Substitutions in a nanobody against a Chitinophagaceae protein

The target is a T9SS type A sorting domain-containing protein from Chitinophagaceae.

Target sequence: MKKLYITLILILTLTCGSFAQRVYSSNNAIEVMVKIIRFYPNPATSVINFEFEAVDKSYTFQIYNFLGKKMADEPIANNKLSYNLENYYRGLYIFQVRDKGGNIVESGKFQVVK

Starting nanobody, numbered sequentially along the chain: QVQLVESGGGVVQTGDSLMLSCTVSGHTSSVAVSGWFRQTPRKQREFVAAIILKLNFPIYGNSVKGRFTVSRDNAKNMVYLRMNSLKPEDTAVYFCAVALEDASSLDPNDASSYWGQGTQVTVSS

Here is the predicted structure of the unmutated complex.
């Protein structure tokens, strides 16, 4: 009795797994990219957060000030990167995501207010 | 010292395109940002567009985003403003400006920013 149920459950999970695997493979084929889902707050006073759709340490994240001075540069090793803004002057800042070849794949801007 | 000379202003019709040019000369190796401002007689100087040279990254004012394009030619030390879909409210004196690496911002009152004499753009109805 238990062995028969285990066999039927395994057969059902295999068929469901095939359907779920097909749907999952289609979603994976649609494109999972290292891109920013959101960044907040903007304008920012003391901290800014960047949330990423995917993690890939071969991609890097940079923050530059309005004059092009690099303020941050690190691999995208977490779904969320947070930056203390204590040493950031008020003004405009630019952020960029770079692939492993160094190509810019995403950019944007945020404002620091004090 | 840095010197700036604008050209390309004139009288055009609503919906026309126009390209402004700015020649940047002197000690240009320390220029960090190049951009454009505009002014009418009754308003404060309005930010139009800028480009952060090390990043080749353009920034636009809200009133011109999608219509104007800022670009540069490093070999000629020139900055351009392509203005498309011009409206009567774009009528102004347009100023080229640069900020040096030690500037705090692209601001007329900053000692490390430099400004041209301006070029008139007039958009008729």
């Amino acid at each position: 009795m238990k062995k028969l149920y285990i066999t039927l459950i395994l057969i059902l999970t295999l068929t469901c797994g095939s359907f779920a695997q097909r749907v999952y493979s289609s979603n994976n084929a649609i494109e999972v990219m290292v891109k920013i889902i959101r960044f907040y707050p903007n304008p920012a006073t003391s901290v800014i957060n960047f949330e990423f759709e995917a993690v890939d340490k071969s991609y890097t994240f940079q923050i530059y000030n309005f004059l092009g001075k690099k303020m941050a540069d690190e691999p995208i090793a977490n779904n969320k990167l947070s930056y203390n803004l204590e040493n950031y002057y008020r003004g405009l800042y630019i952020f960029q995501v770079r692939d492993k070849g160094g190509n810019i794949v995403e950019s944007g801007k945020f404002q620091v207010v004090k | 010292q840095v010197q700036l000379v604008e050209s390309g202003g004139g009288v055009v019709q609503t919906g026309d395109s126009l390209m402004l040019s700015c020649t940047v000369s002197g000690h240009t190796s320390s220029v960090a940002v190049s951009g454009w401002f505009r002014q009418t007689p009754r308003k404060q100087r309005e930010f139009v567009a800028a480009i952060i040279l090390k990043l080749n990254f353009p920034i636009y004012g809200n009133s011109v985003k999608g219509r104007f394009t800022v670009s540069r030619d490093n070999a000629k030390n020139m900055v351009y403003l392509r203005m498309n879909s011009l409206k009567p409210e774009d009528t102004a004196v347009y100023f080229c400006a640069v900020a040096l690496e030690d500037a705090s911002s692209l601001d007329p009152n900053d000692a490390s920013s430099y400004w041209g004499q301006g070029t008139q753009v007039t958009v008729s109805s």

All the structures are computer models, and the binding outcomes drawn from them are predictions, not measurements.

1. We begin with Glu101→Ala in the binder's CDR3, where the glutamate only grazes target Leu67. Predicted affinity increases greatly, and this variant becomes the running best. Alanine scarcely reaches Leu67 either, but binder Leu106 now packs against target Gly91 and Tyr93 and forms a backbone hydrogen bond with Leu92, while binder Leu55 leaves Gly68. Removing a charge near a hydrophobic surface may let CDR3 settle more closely.

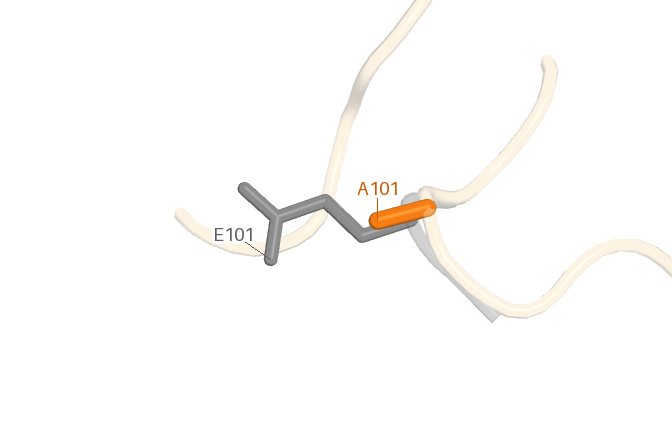
Glu101→Ala, with the old side chain gray and the new one orange; target residues, blue in these close-ups, are too distant to appear here. Here and below, any dashes link polar atoms that lie close in one sampled model; only those that persist from model to model count as bonds in the text.

2. Next comes Val33→Trp in CDR1, where valine rests against target Phe66 and Leu67. The modelled interface deteriorates sharply. Tryptophan keeps only Phe66, and despite new contacts elsewhere, binder Ile59 loses Leu92, Leu106 loses Gly91 and Ala111 loses Phe66. The large ring probably disturbs the fit around this target loop.

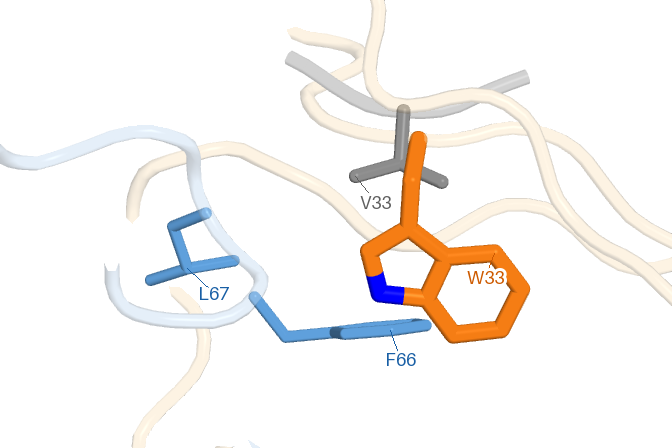
Val33→Trp beside target Phe66 and Leu67.

3. This variant combines Ala99→Thr, Ala103→Val and Pro108→Leu in CDR3. Ala99 brushes target Leu67, Ala103 packs against it, and Pro108 sits on Phe66 and Leu92. Predicted binding is much weaker. Thr99 gains Leu67, but Val103 hardly reaches it, Leu108 has no lasting contact, and binder Leu106 loses its backbone hydrogen bond. Proline's ring may have held the loop in shape, although any of the three substitutions could contribute.

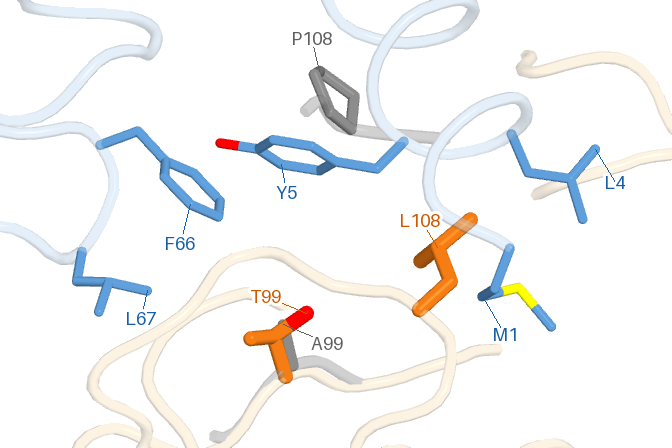
Pro108→Leu and Ala99→Thr, with the old binder overlaid on the new pose, near target Phe66, Leu67, Met1, Leu4 and Tyr5.

4. Now take Ile52→Leu, Leu53→Tyr and Pro108→Ile. Ile52, in CDR2, lies against target Phe66 and Ile94, Leu53 has no steady partner, and Pro108 contacts Phe66 and Leu92. Together they are predicted to weaken binding greatly. Leu52 keeps its partners and Tyr53 finds none, while Ile108 loses Leu92 and only skims Phe66. Suspicion again falls on replacing the proline.

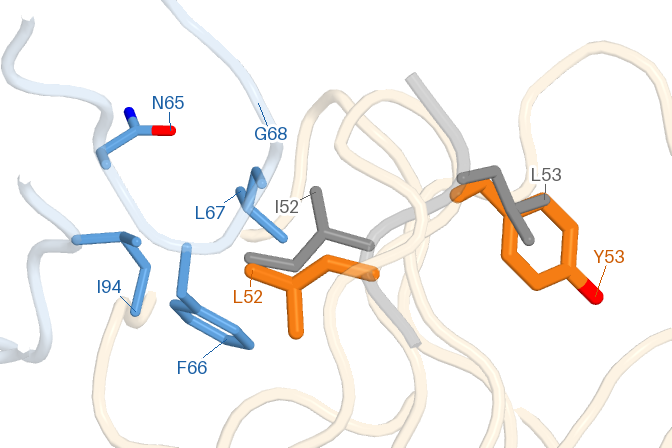
Ile52→Leu and Leu53→Tyr, with target Asn65, Phe66, Leu67, Gly68 and Ile94.

5. Leu55→Tyr alters a CDR2 residue that leans on target Tyr64. Predicted affinity decreases steeply. The model cannot place the binder with confidence, so there are no new contacts to interpret. A longer, more rigid aromatic side chain may fit poorly where leucine sits.

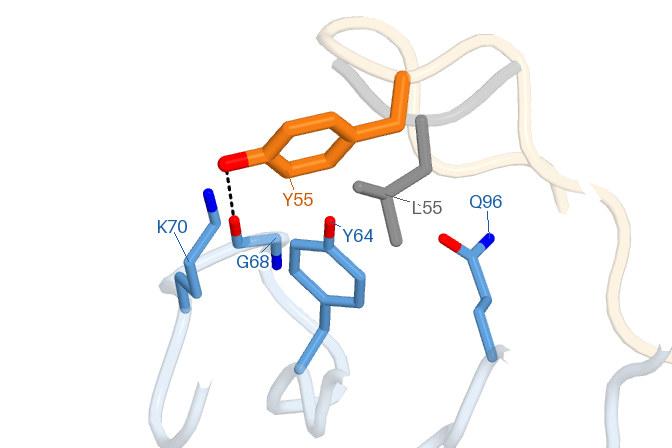
Leu55→Tyr among target Tyr64, Gly68, Lys70 and Gln96.

6. Here Val33→Trp comes with Ala103→Tyr and Leu106→Val. Val33 touches target Phe66 and Leu67, and Ala103 touches Leu67. Leu106 packs against Asn65, Leu67, Gly91 and Tyr93, with its backbone bonded to Leu92. Predicted binding is far weaker. Trp33 again loses Leu67, and Tyr103 barely meets it. Val106 keeps the hydrogen bond but seems too short to reach Gly91 and Tyr93. The tryptophan was costly alone, so the share of the others is unclear.

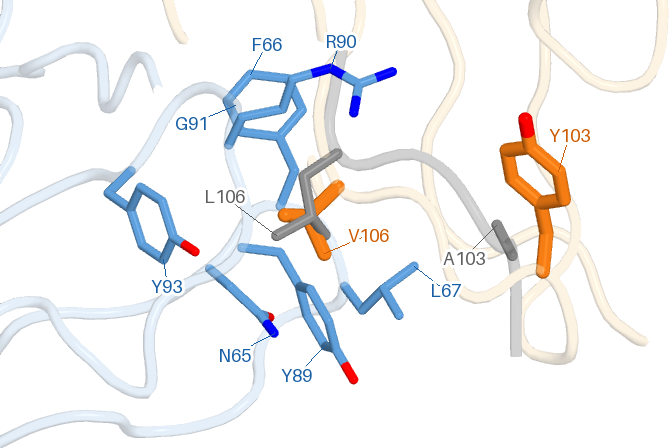
Leu106→Val and Ala103→Tyr, with target Asn65, Phe66, Leu67, Tyr89, Gly91 and Tyr93.

7. We turn to Ala32→Met, Val33→Ile and Ile52→Leu. Ala32 contacts target Leu67, Val33 contacts Phe66 and Leu67, and Ile52 contacts Phe66 and Ile94. The combination is predicted to diminish binding severely, and no reliable pose emerges. All three positions stay hydrophobic, which suggests that size and branching matter around this target loop.

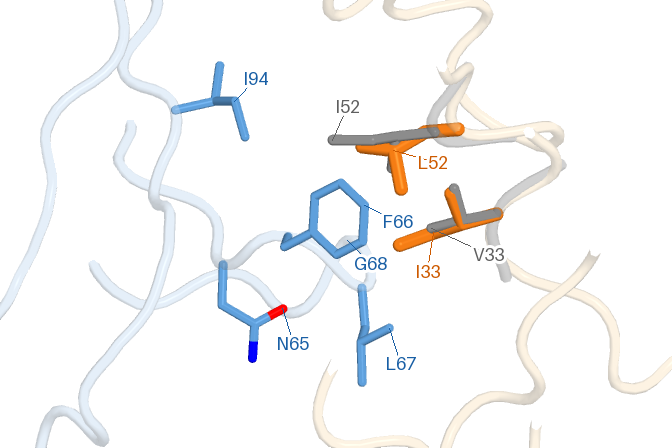
Ile52→Leu and Val33→Ile, overlaid on the earlier design's pose, near target Phe66, Leu67 and Ile94.

8. The substitutions here are Leu55→Val, Ser105→Leu and Leu106→Ile. Leu55 rests on target Tyr64, Ser105 grazes Leu67, and Leu106 spans Asn65, Leu67, Gly91 and Tyr93 while bonding to the Leu92 backbone. The modelled interface deteriorates markedly. Val55 and Leu105 keep the old contacts, but the pose shifts, and Ile106 touches only Tyr89, without the hydrogen bond. Branching next to the backbone may suit this site poorly.

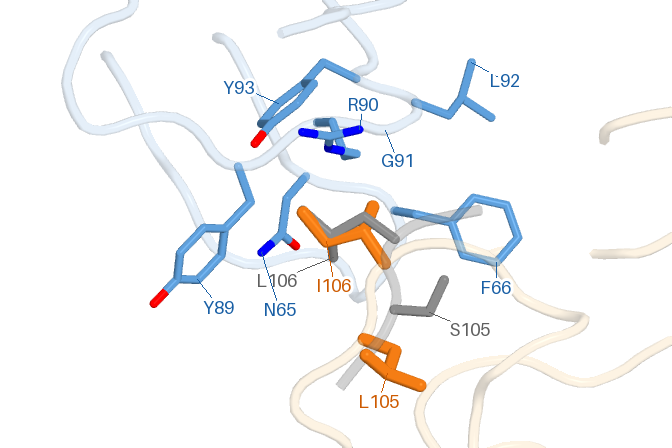
Leu106→Ile and Ser105→Leu, with target Asn65, Phe66 and the stretch from Tyr89 to Tyr93.

9. Consider Leu55→Gln, Ile59→Pro and Pro108→Leu. Leu55 packs against target Tyr64, Ile59 against Phe66, Leu92, Ile94 and Lys109, and Pro108 against Phe66 and Leu92. Predicted affinity decreases drastically, leaving no trustworthy pose. Glutamine makes a hydrophobic contact polar, and proline at 59 could distort the binder's backbone, but neither effect can be separated from the change at 108.

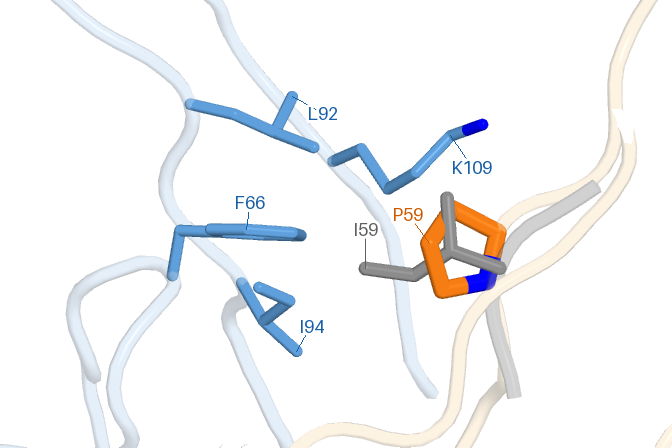
Ile59→Pro, overlaid on the earlier design's pose, with target Phe66, Leu92, Ile94 and Lys109.

10. Ser30→Asp, Ser104→Asp and Ser113→Ala replace three binder serines, none in steady contact with the target. The modelled interface improves, making this the running best. The new residues form no lasting contacts either, so direct interactions do not explain the gain. Negative charge might complement this lysine-rich target, or the loops might be better organized.

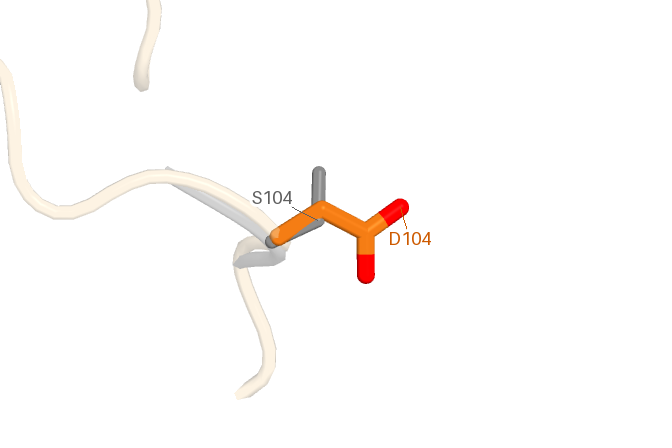
Ser104→Asp, with no target residue near enough to be drawn.

11. On that new background come Val33→Ile, Phe57→Met and Asp107→Glu. Val33 touches target Phe66 and Leu67, Phe57 lies on target Ile94 and Ser107, and binder Asp107 skims Gly91. Predicted binding is much weaker, and the binder's placement becomes uncertain. Ile33 may crowd the target loop, or flexible methionine may be a poor stand-in for a flat ring.

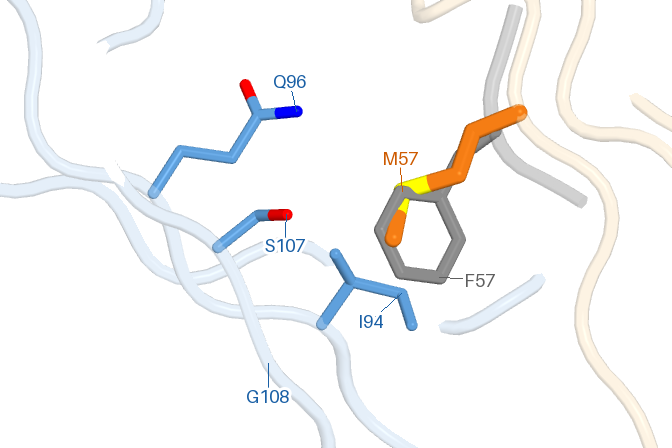
Phe57→Met beside target Ile94, Gln96, Ser107 and Gly108.

12. Next are Leu53→Arg, Ala103→Ser and Ser112→Met. Of the old residues, only Ala103 has a steady partner, target Leu67. Predicted affinity is essentially unchanged, and the running best stands. Ser103 keeps Leu67, Arg53 makes no stable contact, and Met112 just brushes Phe66. Serine appears small enough to take alanine's place.

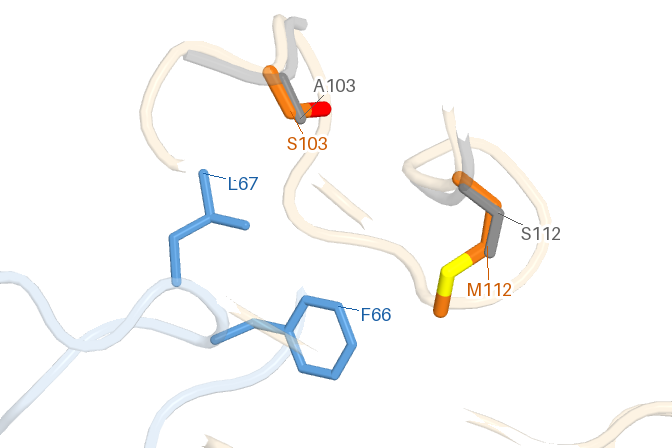
Ala103→Ser and Ser112→Met near target Phe66 and Leu67.

13. This variant joins Phe57→Leu, Ala103→Tyr and Leu106→Val. Phe57 contacts target Ile94 and Ser107, and Ala103 contacts Leu67. Leu106 touches Asn65, Phe66, Leu67, Gly91 and Tyr93 and bonds to the Leu92 backbone. The set is predicted to weaken binding greatly, and the model yields no dependable pose. Shrinking two hydrophobic anchors while enlarging position 103 plausibly spoils the fit.

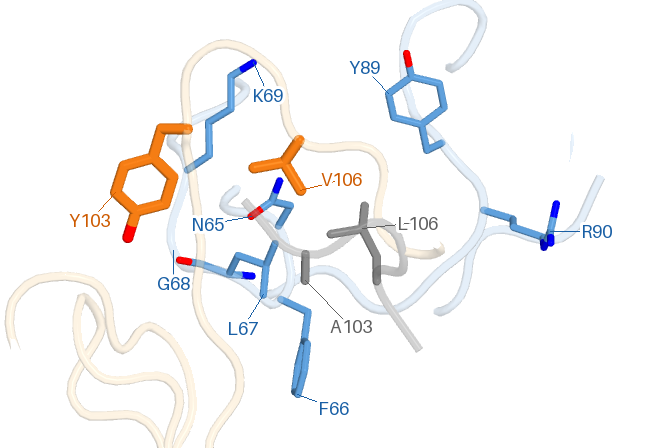
Leu106→Val and Ala103→Tyr, overlaid on the earlier design's pose, near target Asn65, Phe66, Leu67 and Tyr89.

14. Ala111→Leu enlarges a CDR3 residue that packs against target Phe66. Predicted affinity decreases sharply. Leucine retains Phe66, binder Asp107 gains a hydrogen bond to target Gln111, and binder Asp110 forms a salt bridge with Arg90. However, binder Leu106 loses Gly91 and Tyr93. The extra bulk seems to displace CDR3, trading buried packing for polar contacts that do not compensate.

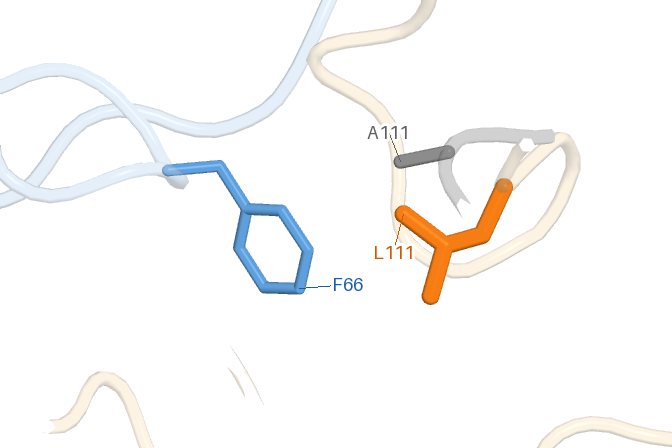
Ala111→Leu beside target Phe66, with the old binder overlaid on the new pose.

15. Now Ala103→Ser comes with Ser112→Tyr and Ala113→Ser, which restores the original serine. Ala103 touches target Leu67, while the other two have no steady contact. These substitutions are predicted to boost binding, and the variant becomes the running best. Ser103 keeps Leu67, Tyr112 grazes Phe66, and Ser113 stays clear. Since Ser103 also appeared in the neutral variant 12, the tyrosine is a plausible contributor, but the contacts leave the cause open.

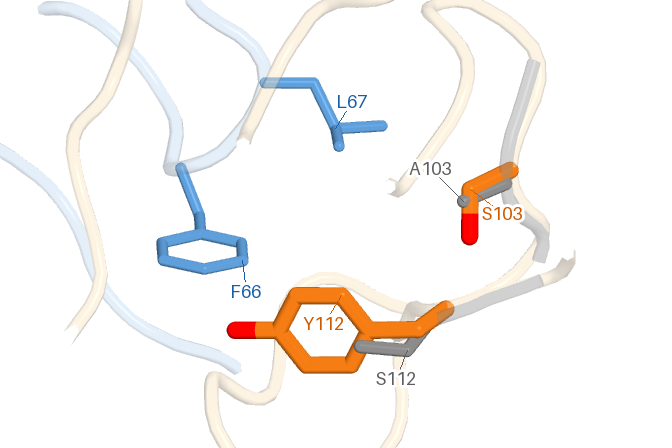
Ala103→Ser and Ser112→Tyr, with target Phe66 and Leu67.

16. From there we try Ile52→Leu, Leu106→Asn and Pro108→Ile. Ile52 contacts target Phe66 and Ile94, and Pro108 contacts Phe66 and Leu92. Leu106 now touches Asn65, Phe66, Leu67, Tyr89, Gly91 and Tyr93, and bonds to the Leu92 backbone. The modelled interface deteriorates substantially. Leu52 keeps its partners and binder Tyr112 settles on Phe66, but Ile108 loses Leu92. Asn106 adds hydrogen bonds to the Phe66 and Leu92 backbones while losing Leu67 and Tyr89. Those bonds apparently cannot repay the lost hydrophobic packing.

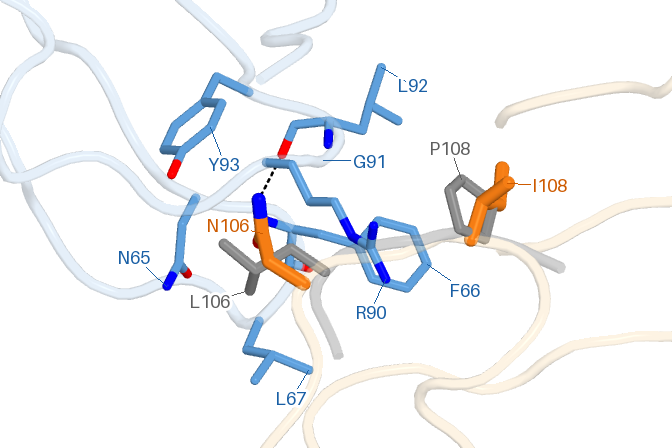
Leu106→Asn and Pro108→Ile, with target Asn65, Phe66, Leu67, Gly91, Leu92 and Tyr93.

17. Leu106→Tyr, Asp107→Phe and Pro108→Tyr put three aromatic residues in a row. Leu106 fills its site between target Asn65 and Tyr93, Asp107 brushes Phe66, and Pro108 sits on Phe66 and Leu92. Predicted binding is far weaker. Yet Tyr106 loses only Phe66, Tyr108 keeps both partners, and Phe107 gains target Arg90, Gly91 and Gln111. The contacts do not account for the drop, though strain in the loop might.

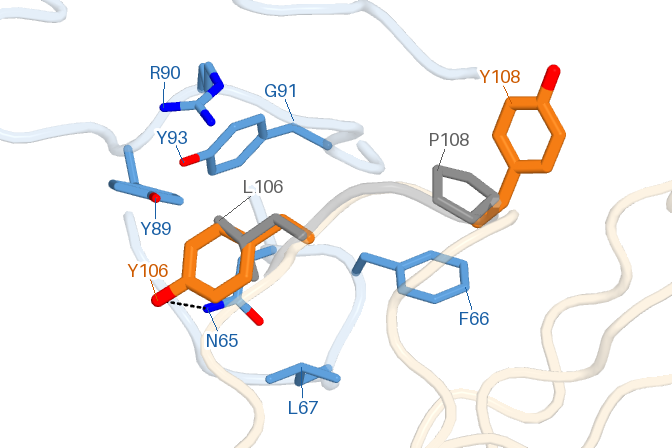
Leu106→Tyr and Pro108→Tyr among target Asn65, Phe66, Leu67, Tyr89, Arg90, Gly91 and Tyr93.

18. Leu106→Arg changes only the residue nestled among target Asn65, Phe66, Leu67, Tyr89, Gly91 and Tyr93 and bonded to the Leu92 backbone. It is predicted to diminish binding greatly. Arginine touches only Tyr89, and the hydrogen bond disappears. A long, positively charged side chain probably cannot be buried in this largely nonpolar site next to target Arg90.

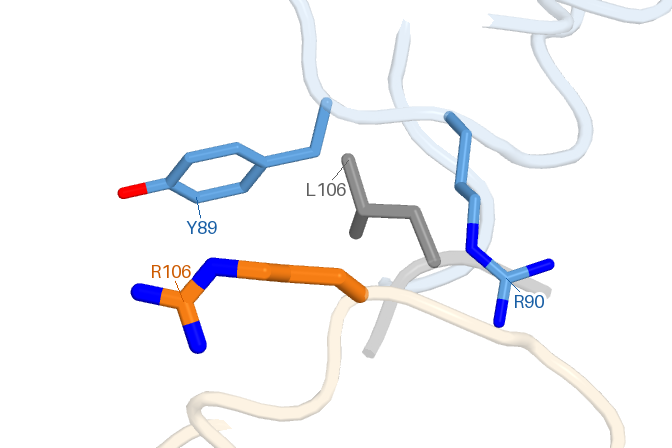
Leu106→Arg near target Tyr89 and Arg90, with the old binder overlaid on the new pose.

19. This variant carries Leu55→Phe, Ser103→Arg and Pro108→Thr. Leu55 contacts target Tyr64 and Ile94, Ser103 contacts Leu67, and Pro108 contacts Phe66 and Leu92. Predicted affinity decreases steeply. Phe55 exchanges Ile94 for Gln96, Arg103 scarcely reaches Leu67, Thr108 loses Leu92, and binder Leu106 loses Asn65 and Phe66. Binder Asp107 gains a salt bridge with Arg90, and binder Lys65 no longer lies close to the like charge of target Lys109. The lost packing seems to outweigh both electrostatic benefits.

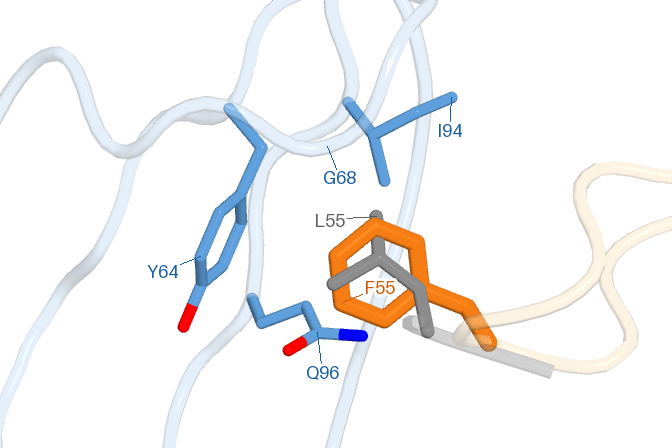
Leu55→Phe, with target Tyr64, Gly68, Ile94 and Gln96.

The best design overall is variant 15, which differs from the start by Ser30→Asp, Glu101→Ala, Ala103→Ser, Ser104→Asp and Ser112→Tyr. Its predicted binding is much stronger than the starting design's, and its interface is modelled with confidence.

Final sequence: QVQLVESGGGVVQTGDSLMLSCTVSGHTSDVAVSGWFRQTPRKQREFVAAIILKLNFPIYGNSVKGRFTVSRDNAKNMVYLRMNSLKPEDTAVYFCAVALADSDSLDPNDAYSYWGQGTQVTVSS

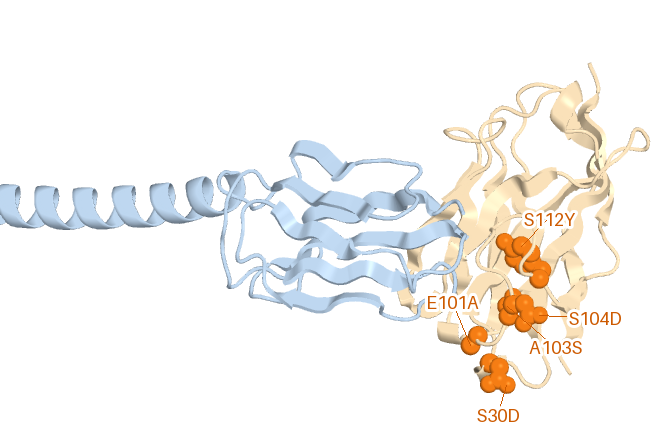
The whole final complex, with the target pale blue, the binder pale orange and the side chains that differ from the start as orange spheres.

What does this target want? The predictions favor a close hydrophobic fit around its Phe66–Leu67 loop and the neighboring strands. In the binder's CDR3, they favor leucine at 106, packed toward target Gly91 and Tyr93 with a backbone hydrogen bond to Leu92, and proline at 108, against Phe66 and Leu92. Small residues suit the surrounding positions: alanine at 101 and 111, and alanine or serine at 103.

In CDR1, the preference is for compact Ala32 and Val33 against the target loop. In CDR2, it is for Ile52, Leu55, Phe57 and Ile59, covering target Tyr64, Phe66, Leu92 and Ile94. The evidence for 32, 52, 57, 59, 103 and 108 comes only from combined substitutions and is less certain.

The predictions argue against glutamate at 101, bulk at 33 or 111, tyrosine at 55 and arginine at 106, and against trading core packing for new hydrogen bonds or salt bridges. They favor keeping that core intact and varying residues at its edge, where every improvement in this series arose.